Mutating a nanobody against a DUF4377 domain-containing protein from Hymenobacter

The target is a DUF4377 domain-containing protein from the bacterium Hymenobacter, and the binder is a nanobody, a single antibody domain that reaches its target mainly through three loops, CDR1 to CDR3. The site poses a mixed chemical problem. Greasy side chains (L45, W114, L115) lie among polar ones (T43, Q50, Q111), while K40 and R57 carry positive charge and E42 negative charge. A binder must cover the greasy surface without stranding the polar groups, and an acid that pairs with K40 may also find itself near E42. Both the structures and the verdicts on binding below were computed; none was measured in a laboratory.

Target sequence: MKAIPLLALATVSLLTVSSSCHKKEDVSPASDLTSGRLVKLETTLDGTGQNPRPRWRIDVTPLSLAGYQGTLYQQVKTFSLPATADYQVGQTITFHYQLVPYAQQTPWKTQYEWLAVPAMPPGATALPEITLTDTSK

Starting nanobody sequence: QVKLQESGGGLVQPGESLTLSCAVSVRLSRLARVGWYRQAPGKQREMVASIYLRGYKNYLDSVKGRFTVSRDNTKNTVKLQMNSLKPEDTAIYYCNAFEETYDSDSDYWGQGTQVTVSS

In silico complex, binder last:
């Protein structure tokens, strides 16, 4: 069971196919430029209850992205933005994004998520996670 | 809705210790973070010590090793043990509680208790 993920990752990284199509090795491009509205800044902790990280939730309507079990959501979560004064709830930002596969989501959660029952992932646990690039206000 | 009442402040000599206590009107398990801020005259309020529901503690660098934050979930109290007090620790100390839900954030503050460390 555990060996399969390791093997898949190793073989993909080994292929130097990018050498010939290297001019398009960013072939799996980030999304088209997306607009989203910042909904909430949250504090998350890792599974040991340590190492706080800021997490933003973003309304990306009309975009819909797959979260838990493939359900589509118009709200997403990201660790790619700081908790600085440069960002405020209600603000619209633009960015390119990549969807994080659900099984590979960052294992940092809010306190209200760590208390959730595993069989019913409530609130933000079910949401898609994205990484952001080229963010502008 | 959440009420916080501090106690334990006072006047002490340098090097002495104080214990601040904060009575919280709700179960501590409802709060994502509890802790202590302080404000000296003419200065901005600053975080001194905090403790998250799952046990992570965070301290202002200048008090690290001297101050210890703790909580008692059965008594709904938050404490700050302050050892090796210095004149620069003189301030009004405020209990703070932070409630975070999916929909909203709320900060609650006590009225403050004065700590004075004489020179």
């Amino acid at each position: 069971m555990k060996a399969i993920p390791l093997l898949a990752l190793a073989t993909v990284s080994l292929l130097t196919v990018s050498s010939s199509c290297h001019k398009k090795e960013d072939v799996s491009p980030a999304s088209d430029l997306t607009s989203g509205r910042l909904v909430k800044l949250e504090t998350t902790l890792d599974g040991t209850g340590q190492n706080p990280r800021p997490r933003w939730r973003i309304d990306v309507t009309p975009l819909s992205l797959a979260g838990y079990q493939g359900t589509l959501y118009q709200q997403v979560k990201t660790f790619s933005l700081p908790a600085t004064a440069d960002y405020q709830v209600g603000q619209t930002i633009t960015f390119h994004y990549q969807l994080v596969p659900y099984a590979q989501q960052t294992p940092w959660k809010t306190q209200y998520e760590w208390l959730a029952v595993p069989a019913m992932p409530p609130g933000a646990t079910a949401l898609p996670e994205i990484t952001l690039t080229d963010t502008s206000k | 809705q959440v009420k916080l009442q501090e106690s334990g402040g006072g006047l002490v000599q340098p090097g002495e210790s104080l214990t601040l206590s904060c009575a919280v009107s709700v179960r501590l398990s409802r709060l994502a973070r509890v802790g202590w801020y302080r404000q000296a005259p003419g200065k901005q309020r600053e975080m001194v010590a905090s403790i998250y529901l799952r046990g992570y503690k965070n301290y202002l660098d200048s008090v690290k090793g001297r101050f210890t934050v703790s909580r008692d979930n059965t008594k709904n109290t938050v404490k700050l043990q302050m050892n090796s007090l210095k004149p620069e620790d003189t301030a009004i100390y405020y209990c703070n509680a932070f409630e975070e839900t999916y929909d909203s954030d709320s900060d609650y503050w006590g009225q403050g208790t004065q700590v004075t460390v004489s020179s």

Residues are numbered sequentially along each chain. In the starting model, CDR2 lay over L45, the G49 to P52 loop and the Q111 to L115 helix. CDR3 placed E100 and D105 in salt bridges with K40, and Y102 against R57, Q75, Y112, G123 and A124.

1. The first mutation was Y52W, in CDR2. The binder's Y52 packed against the target's T43 and L45. The mutant was predicted to be a stronger binder and became the best design so far. W52 kept both contacts, while E100 in CDR3 no longer packed against E42. Tryptophan's larger aromatic surface probably covered this partly greasy patch more fully.

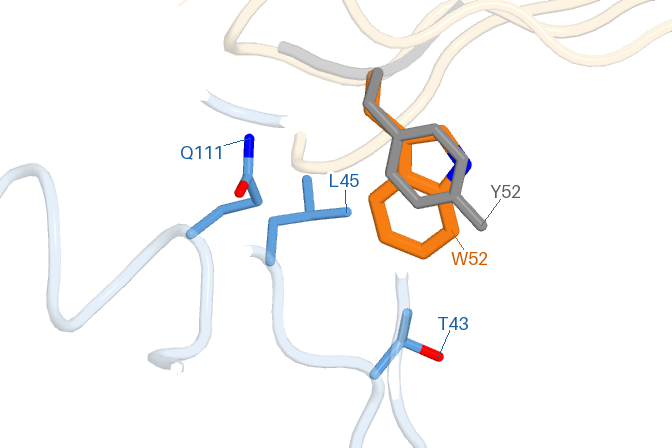
Y52W beside target residues T43, L45 and Q111, with the old side chain in gray, the new one in orange and the target in blue. These views use one predicted model apiece and draw its polar contacts as dashes; some don't hold up in repeat predictions, and the text doesn't count them.

2. Y56I changed another CDR2 tyrosine, one that packed against Q50 and P52 in a target loop. The mutation was predicted to be strongly deleterious, so Y56 stayed. The model gave no dependable placement for I56, and its contacts cannot be read. One likely factor is that isoleucine has neither the aromatic ring nor the hydroxyl group of tyrosine.

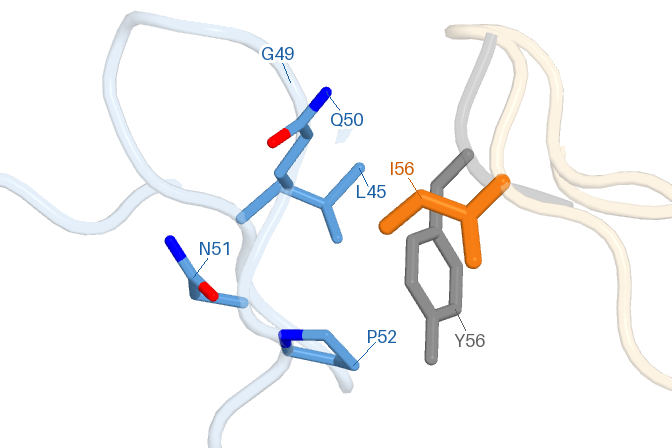
Y56I near target residues L45, G49, Q50, N51 and P52.

3. The next design combined L53F and R54V, neighbors in CDR2. L53 packed against Q111 and L115; R54 packed against G49, Q111 and W114, and its side chain hydrogen-bonded to the backbone of D46 and G47. The pair came out far behind in the prediction and was dropped. F53 kept the contacts of L53, but V54 touched only G49. Valine's side chain cannot form hydrogen bonds, which may have contributed, although the pair was not separated here.

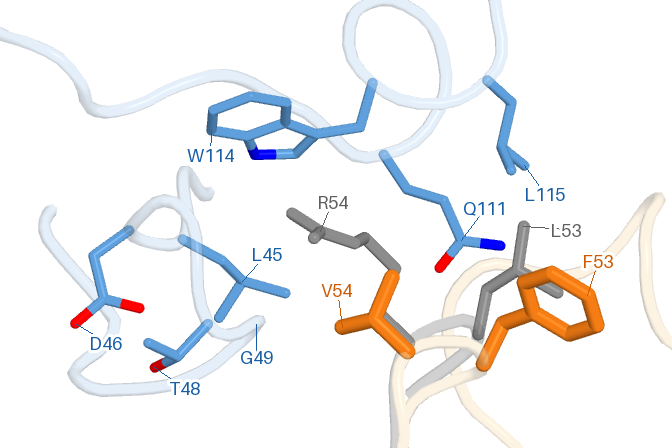
L53F and R54V near target residues L45, D46, T48, G49, Q111, W114 and L115.

4. L53E and D105E were tried together. L53 supplied the greasy contact with Q111 and L115, while D105, in CDR3, formed a salt bridge with K40. This design was expected to be a much weaker binder, and the best design so far was unchanged. Neither new side chain was placed reliably. D105E preserved the negative charge, whereas L53E put a charge where a greasy side chain had been, a plausible but unproven source of the loss.

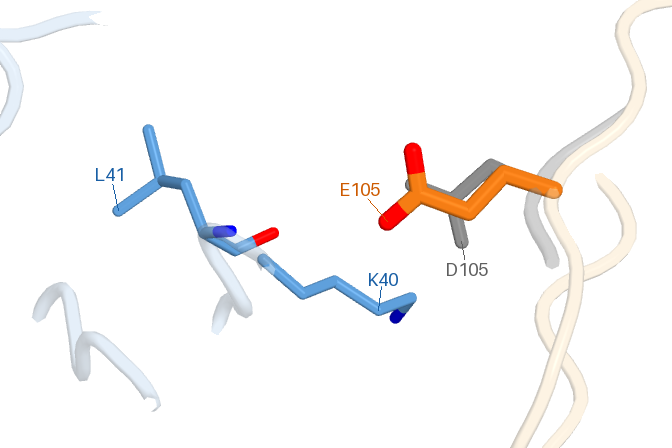
D105E, laid onto the earlier design's pose, near target residues K40 and L41.

5. A32H and R54Y paired a CDR1 mutation with one in CDR2. A32 was a small residue packed against Q111, and R54 had the packing and backbone hydrogen bonds described in paragraph 3. The prediction put the double mutant far behind, and neither mutation was kept. Both new side chains lacked a trustworthy position. Each differs greatly in size or charge from the residue it replaced, but the model does not show which one did the harm.

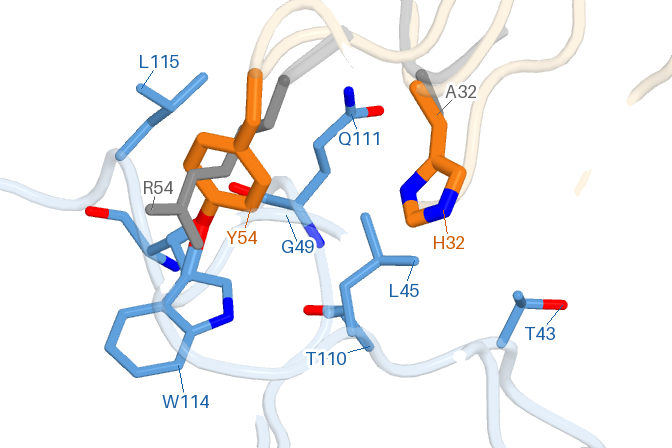
A32H and R54Y near target residues T43, L45, G49, T110, Q111, W114 and L115.

6. S29V in CDR1 and S104D in CDR3 were introduced together. S29 lay at the margin of the interface near L115, and S104 was similarly marginal near K40. The pair was predicted to be neutral, and the best design so far was retained. V29 and D104 remained just as peripheral, which probably explains why changing their polarity and charge mattered so little.

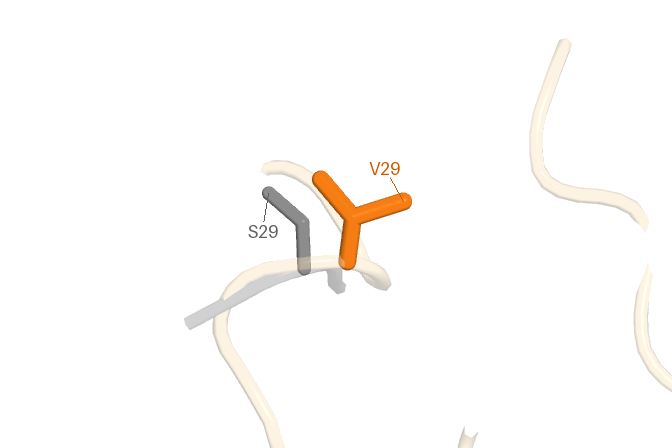
S29V, with no target residue close enough to be drawn.

7. L53V tested position 53 alone. In the best design so far, L53 packed against Q111 and L115. Shortening it was predicted to be deleterious, and leucine was kept. V53 still reached Q111 but lost L115. E100 gained packing against E42 and a hydrogen bond to the backbone of T43, yet these did not rescue the prediction. Valine is smaller than leucine, so it probably buried less greasy surface.

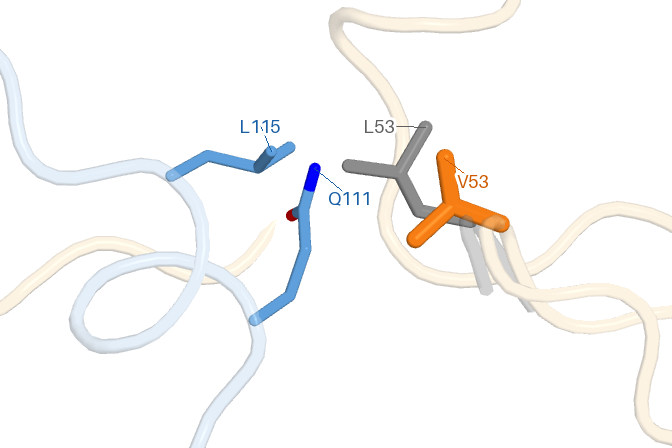
L53V near target residues Q111 and L115.

8. L53P, Y56I and D105G changed three contact residues at once: L53 on Q111 and L115, Y56 on Q50 and P52, and D105 in its salt bridge with K40. The triple mutant came out far behind, leaving the best design so far in place. None of the three new residues had a reliable placement. Glycine has no charged side chain to pair with K40, which may be part of the cost, but the three effects cannot be separated.

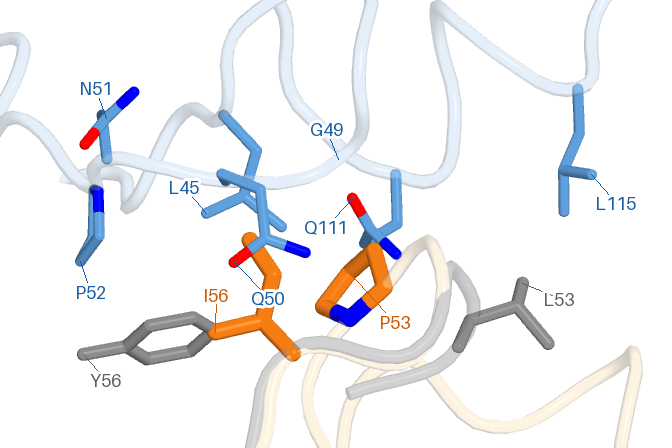
L53P and Y56I, laid onto the earlier design's pose, near target residues L45, G49, Q50, N51, P52, Q111 and L115.

9. Y56N replaced the tyrosine on Q50 and P52 with a smaller, polar residue. It was expected to be a much weaker binder, so Y56 was retained. N56 packed against G49 and Q50 but no longer met P52. Nearby, R54 lost its packing on Q111 and its hydrogen bond to the backbone of D46. Asparagine has no aromatic ring to cover the proline, a likely contributor to the loss.

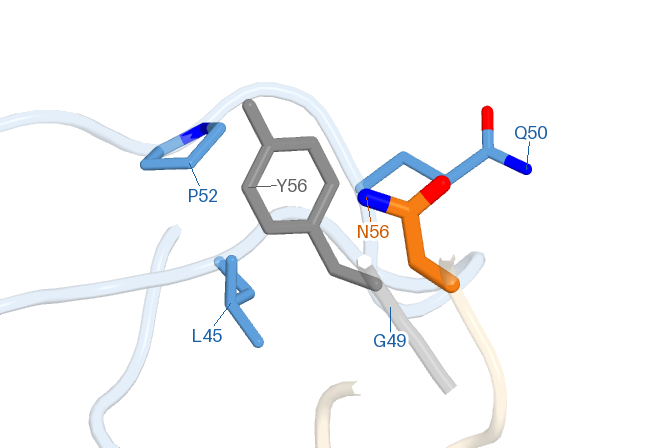
Y56N near target residues L45, G49, Q50 and P52.

10. Y56G and Y102R altered two tyrosines. Y56 packed against Q50 and P52. Y102, in CDR3, packed against R57, Y112, G123 and A124, with a side-chain hydrogen bond to R57 and Q75 and a backbone one to R57. The combination was predicted to be strongly deleterious and was not carried forward. Neither replacement was confidently positioned. Y102R would bring a positive charge toward the target's R57, a possible source of repulsion, but Y56G could also have done damage.

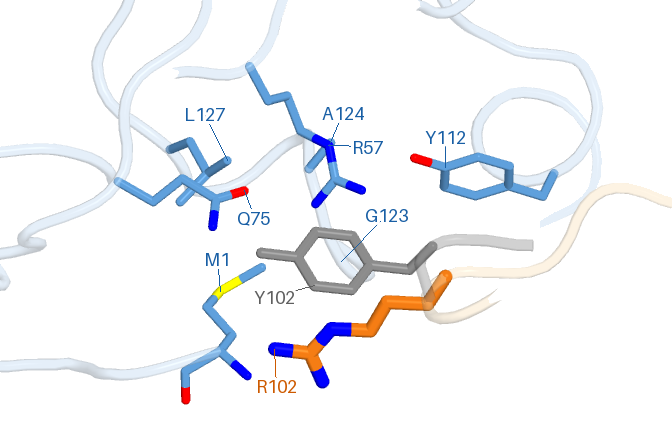
Y102R, laid onto the earlier design's pose, near target residues M1, R57, Q75, Y112, G123, A124 and L127.

11. Y102H tested the CDR3 tyrosine alone, with its contacts to R57, Q75, Y112, G123 and A124 at stake. The mutant fell far behind in the prediction, and Y102 stayed. H102 packed against and hydrogen-bonded to Y112 only. E100 also lost its salt bridge with K40, gaining instead a hydrogen bond to the backbone of Y112. Histidine is smaller than tyrosine and probably could not hold together the same broad set of contacts.

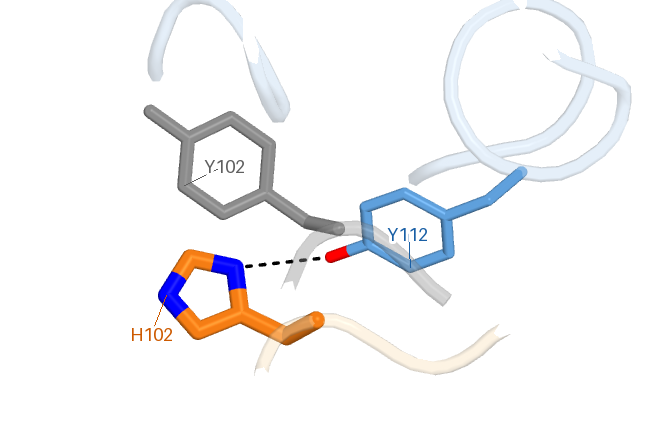
Y102H near target residue Y112, with the old binder laid onto the new pose.

12. L53I was paired with D107N in CDR3. L53 packed against Q111 and L115, whereas D107 had no steady contact with the target. The pair was predicted to be deleterious, and neither mutation was adopted. I53 kept Q111 but lost L115, and N107 still made no steady contact. Isoleucine is as greasy as leucine but differently branched, so shape may have mattered; D107N was not tested alone.

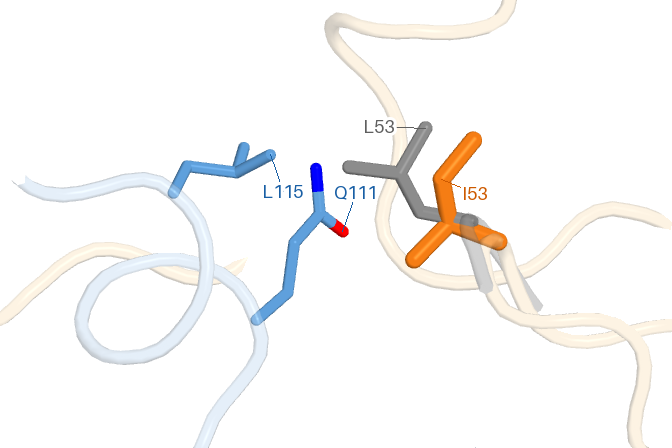
L53I near target residues Q111 and L115.

13. Y56W kept an aromatic residue at position 56, where tyrosine packed against Q50 and P52. It was expected to be a weaker binder, and tyrosine was retained. W56 preserved both contacts, but neighboring L53 lost its packing on Q111. The bulkier ring system may have disturbed its surroundings; its own contacts do not explain the result.

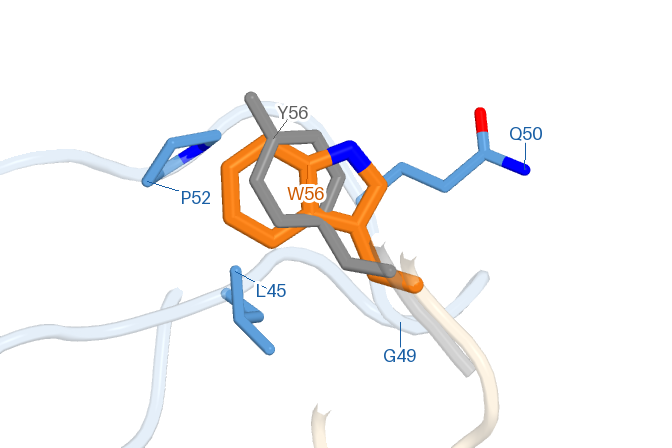
Y56W near target residues L45, G49, Q50 and P52.

14. L53F and S104K joined a CDR2 mutation to one in CDR3. L53 packed against Q111 and L115, while S104 sat at the edge of the interface near K40. This design came out ahead in the prediction and became the best design so far. F53 packed against L45, T110, Q111 and W114, giving up L115; K104 stayed marginal. Phenylalanine's larger aromatic surface probably helped cover the greasy patch, although S104K was not isolated. R54 was still present here, unlike in the earlier design with F53.

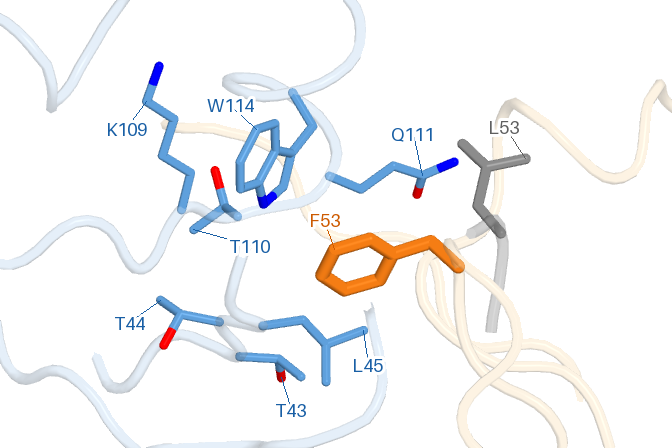
L53F near target residues T43, T44, L45, K109, T110, Q111 and W114.

15. R54T, N58E and D105T were made together. R54 packed against L45, G49 and W114 and hydrogen-bonded to the backbone of G47; N58, also in CDR2, had no steady contact; D105 held its salt bridge with K40. The triple mutant was predicted to be beneficial and became the new best design. T54 packed against L45 and G49 and hydrogen-bonded to the backbone of G49. E58 only grazed P52, and T105 exchanged the salt bridge for a hydrogen bond to K40. Threonine's small, polar side chain appears compatible with both positions, but the contacts do not show which mutation brought the gain.

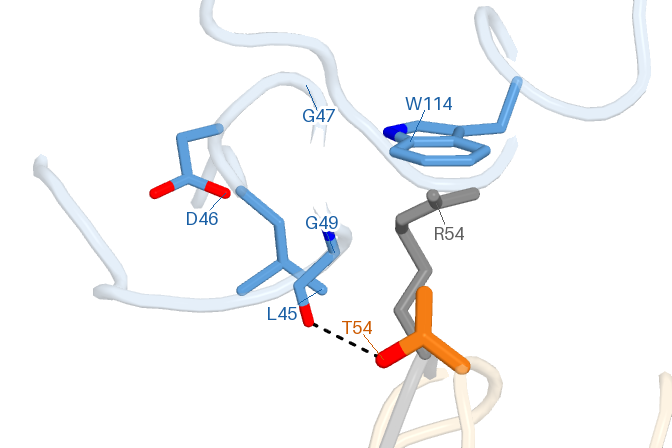
R54T near target residues L45, D46, G47, G49 and W114.

The last design was the overall best, and it is expected to be a much stronger binder than the starting nanobody. It carries Y52W, L53F, R54T, N58E, S104K and D105T.

Final nanobody sequence: QVKLQESGGGLVQPGESLTLSCAVSVRLSRLARVGWYRQAPGKQREMVASIWFTGYKEYLDSVKGRFTVSRDNTKNTVKLQMNSLKPEDTAIYYCNAFEETYDKTSDYWGQGTQVTVSS

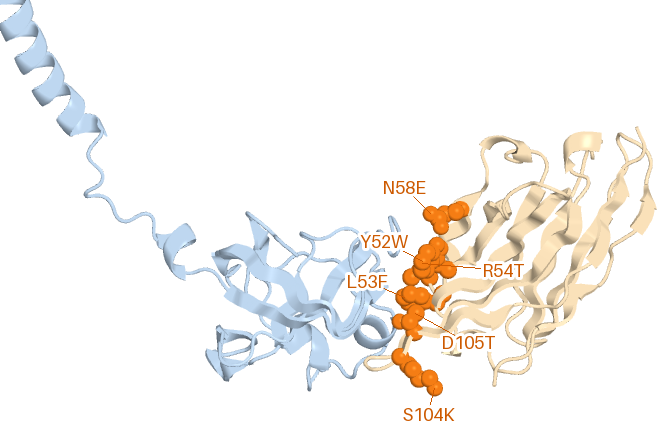
The whole final complex, with the target in pale blue, the binder in pale orange and the side chains that differ from the start as orange spheres.

What this target wants from a binder

The predictions favor a broad aromatic surface in CDR2. Tryptophan at 52 suits T43 and L45. At 53, phenylalanine can reach L45, Q111 and W114, but its success depends on the accompanying mutations; valine alone fell behind, as did isoleucine alongside D107N. Tyrosine is the safest choice at 56: isoleucine, asparagine and even tryptophan each did worse alone, so neither greasiness, polarity nor an aromatic ring is enough by itself.

In CDR3, Y102 should be kept for its contacts with R57, Q75, Y112, G123 and A124; histidine alone was predicted to be far weaker. E100 was never mutated, but its salt bridge with K40 persists in the final model and is sensibly preserved. A second acid at 105 seems unnecessary, since threonine was accepted there, though only in a combination.

Position 54 tolerates a small side chain that can hydrogen-bond, as threonine does in the final design. Valine and tyrosine there appeared only in losing pairs, so the evidence against them is suggestive. The same caution applies to charge or proline at 53, and to histidine at 32. Positions 29 and 104 lie at the margin, and mutations there are less likely to repay the effort than careful shaping of the central contacts.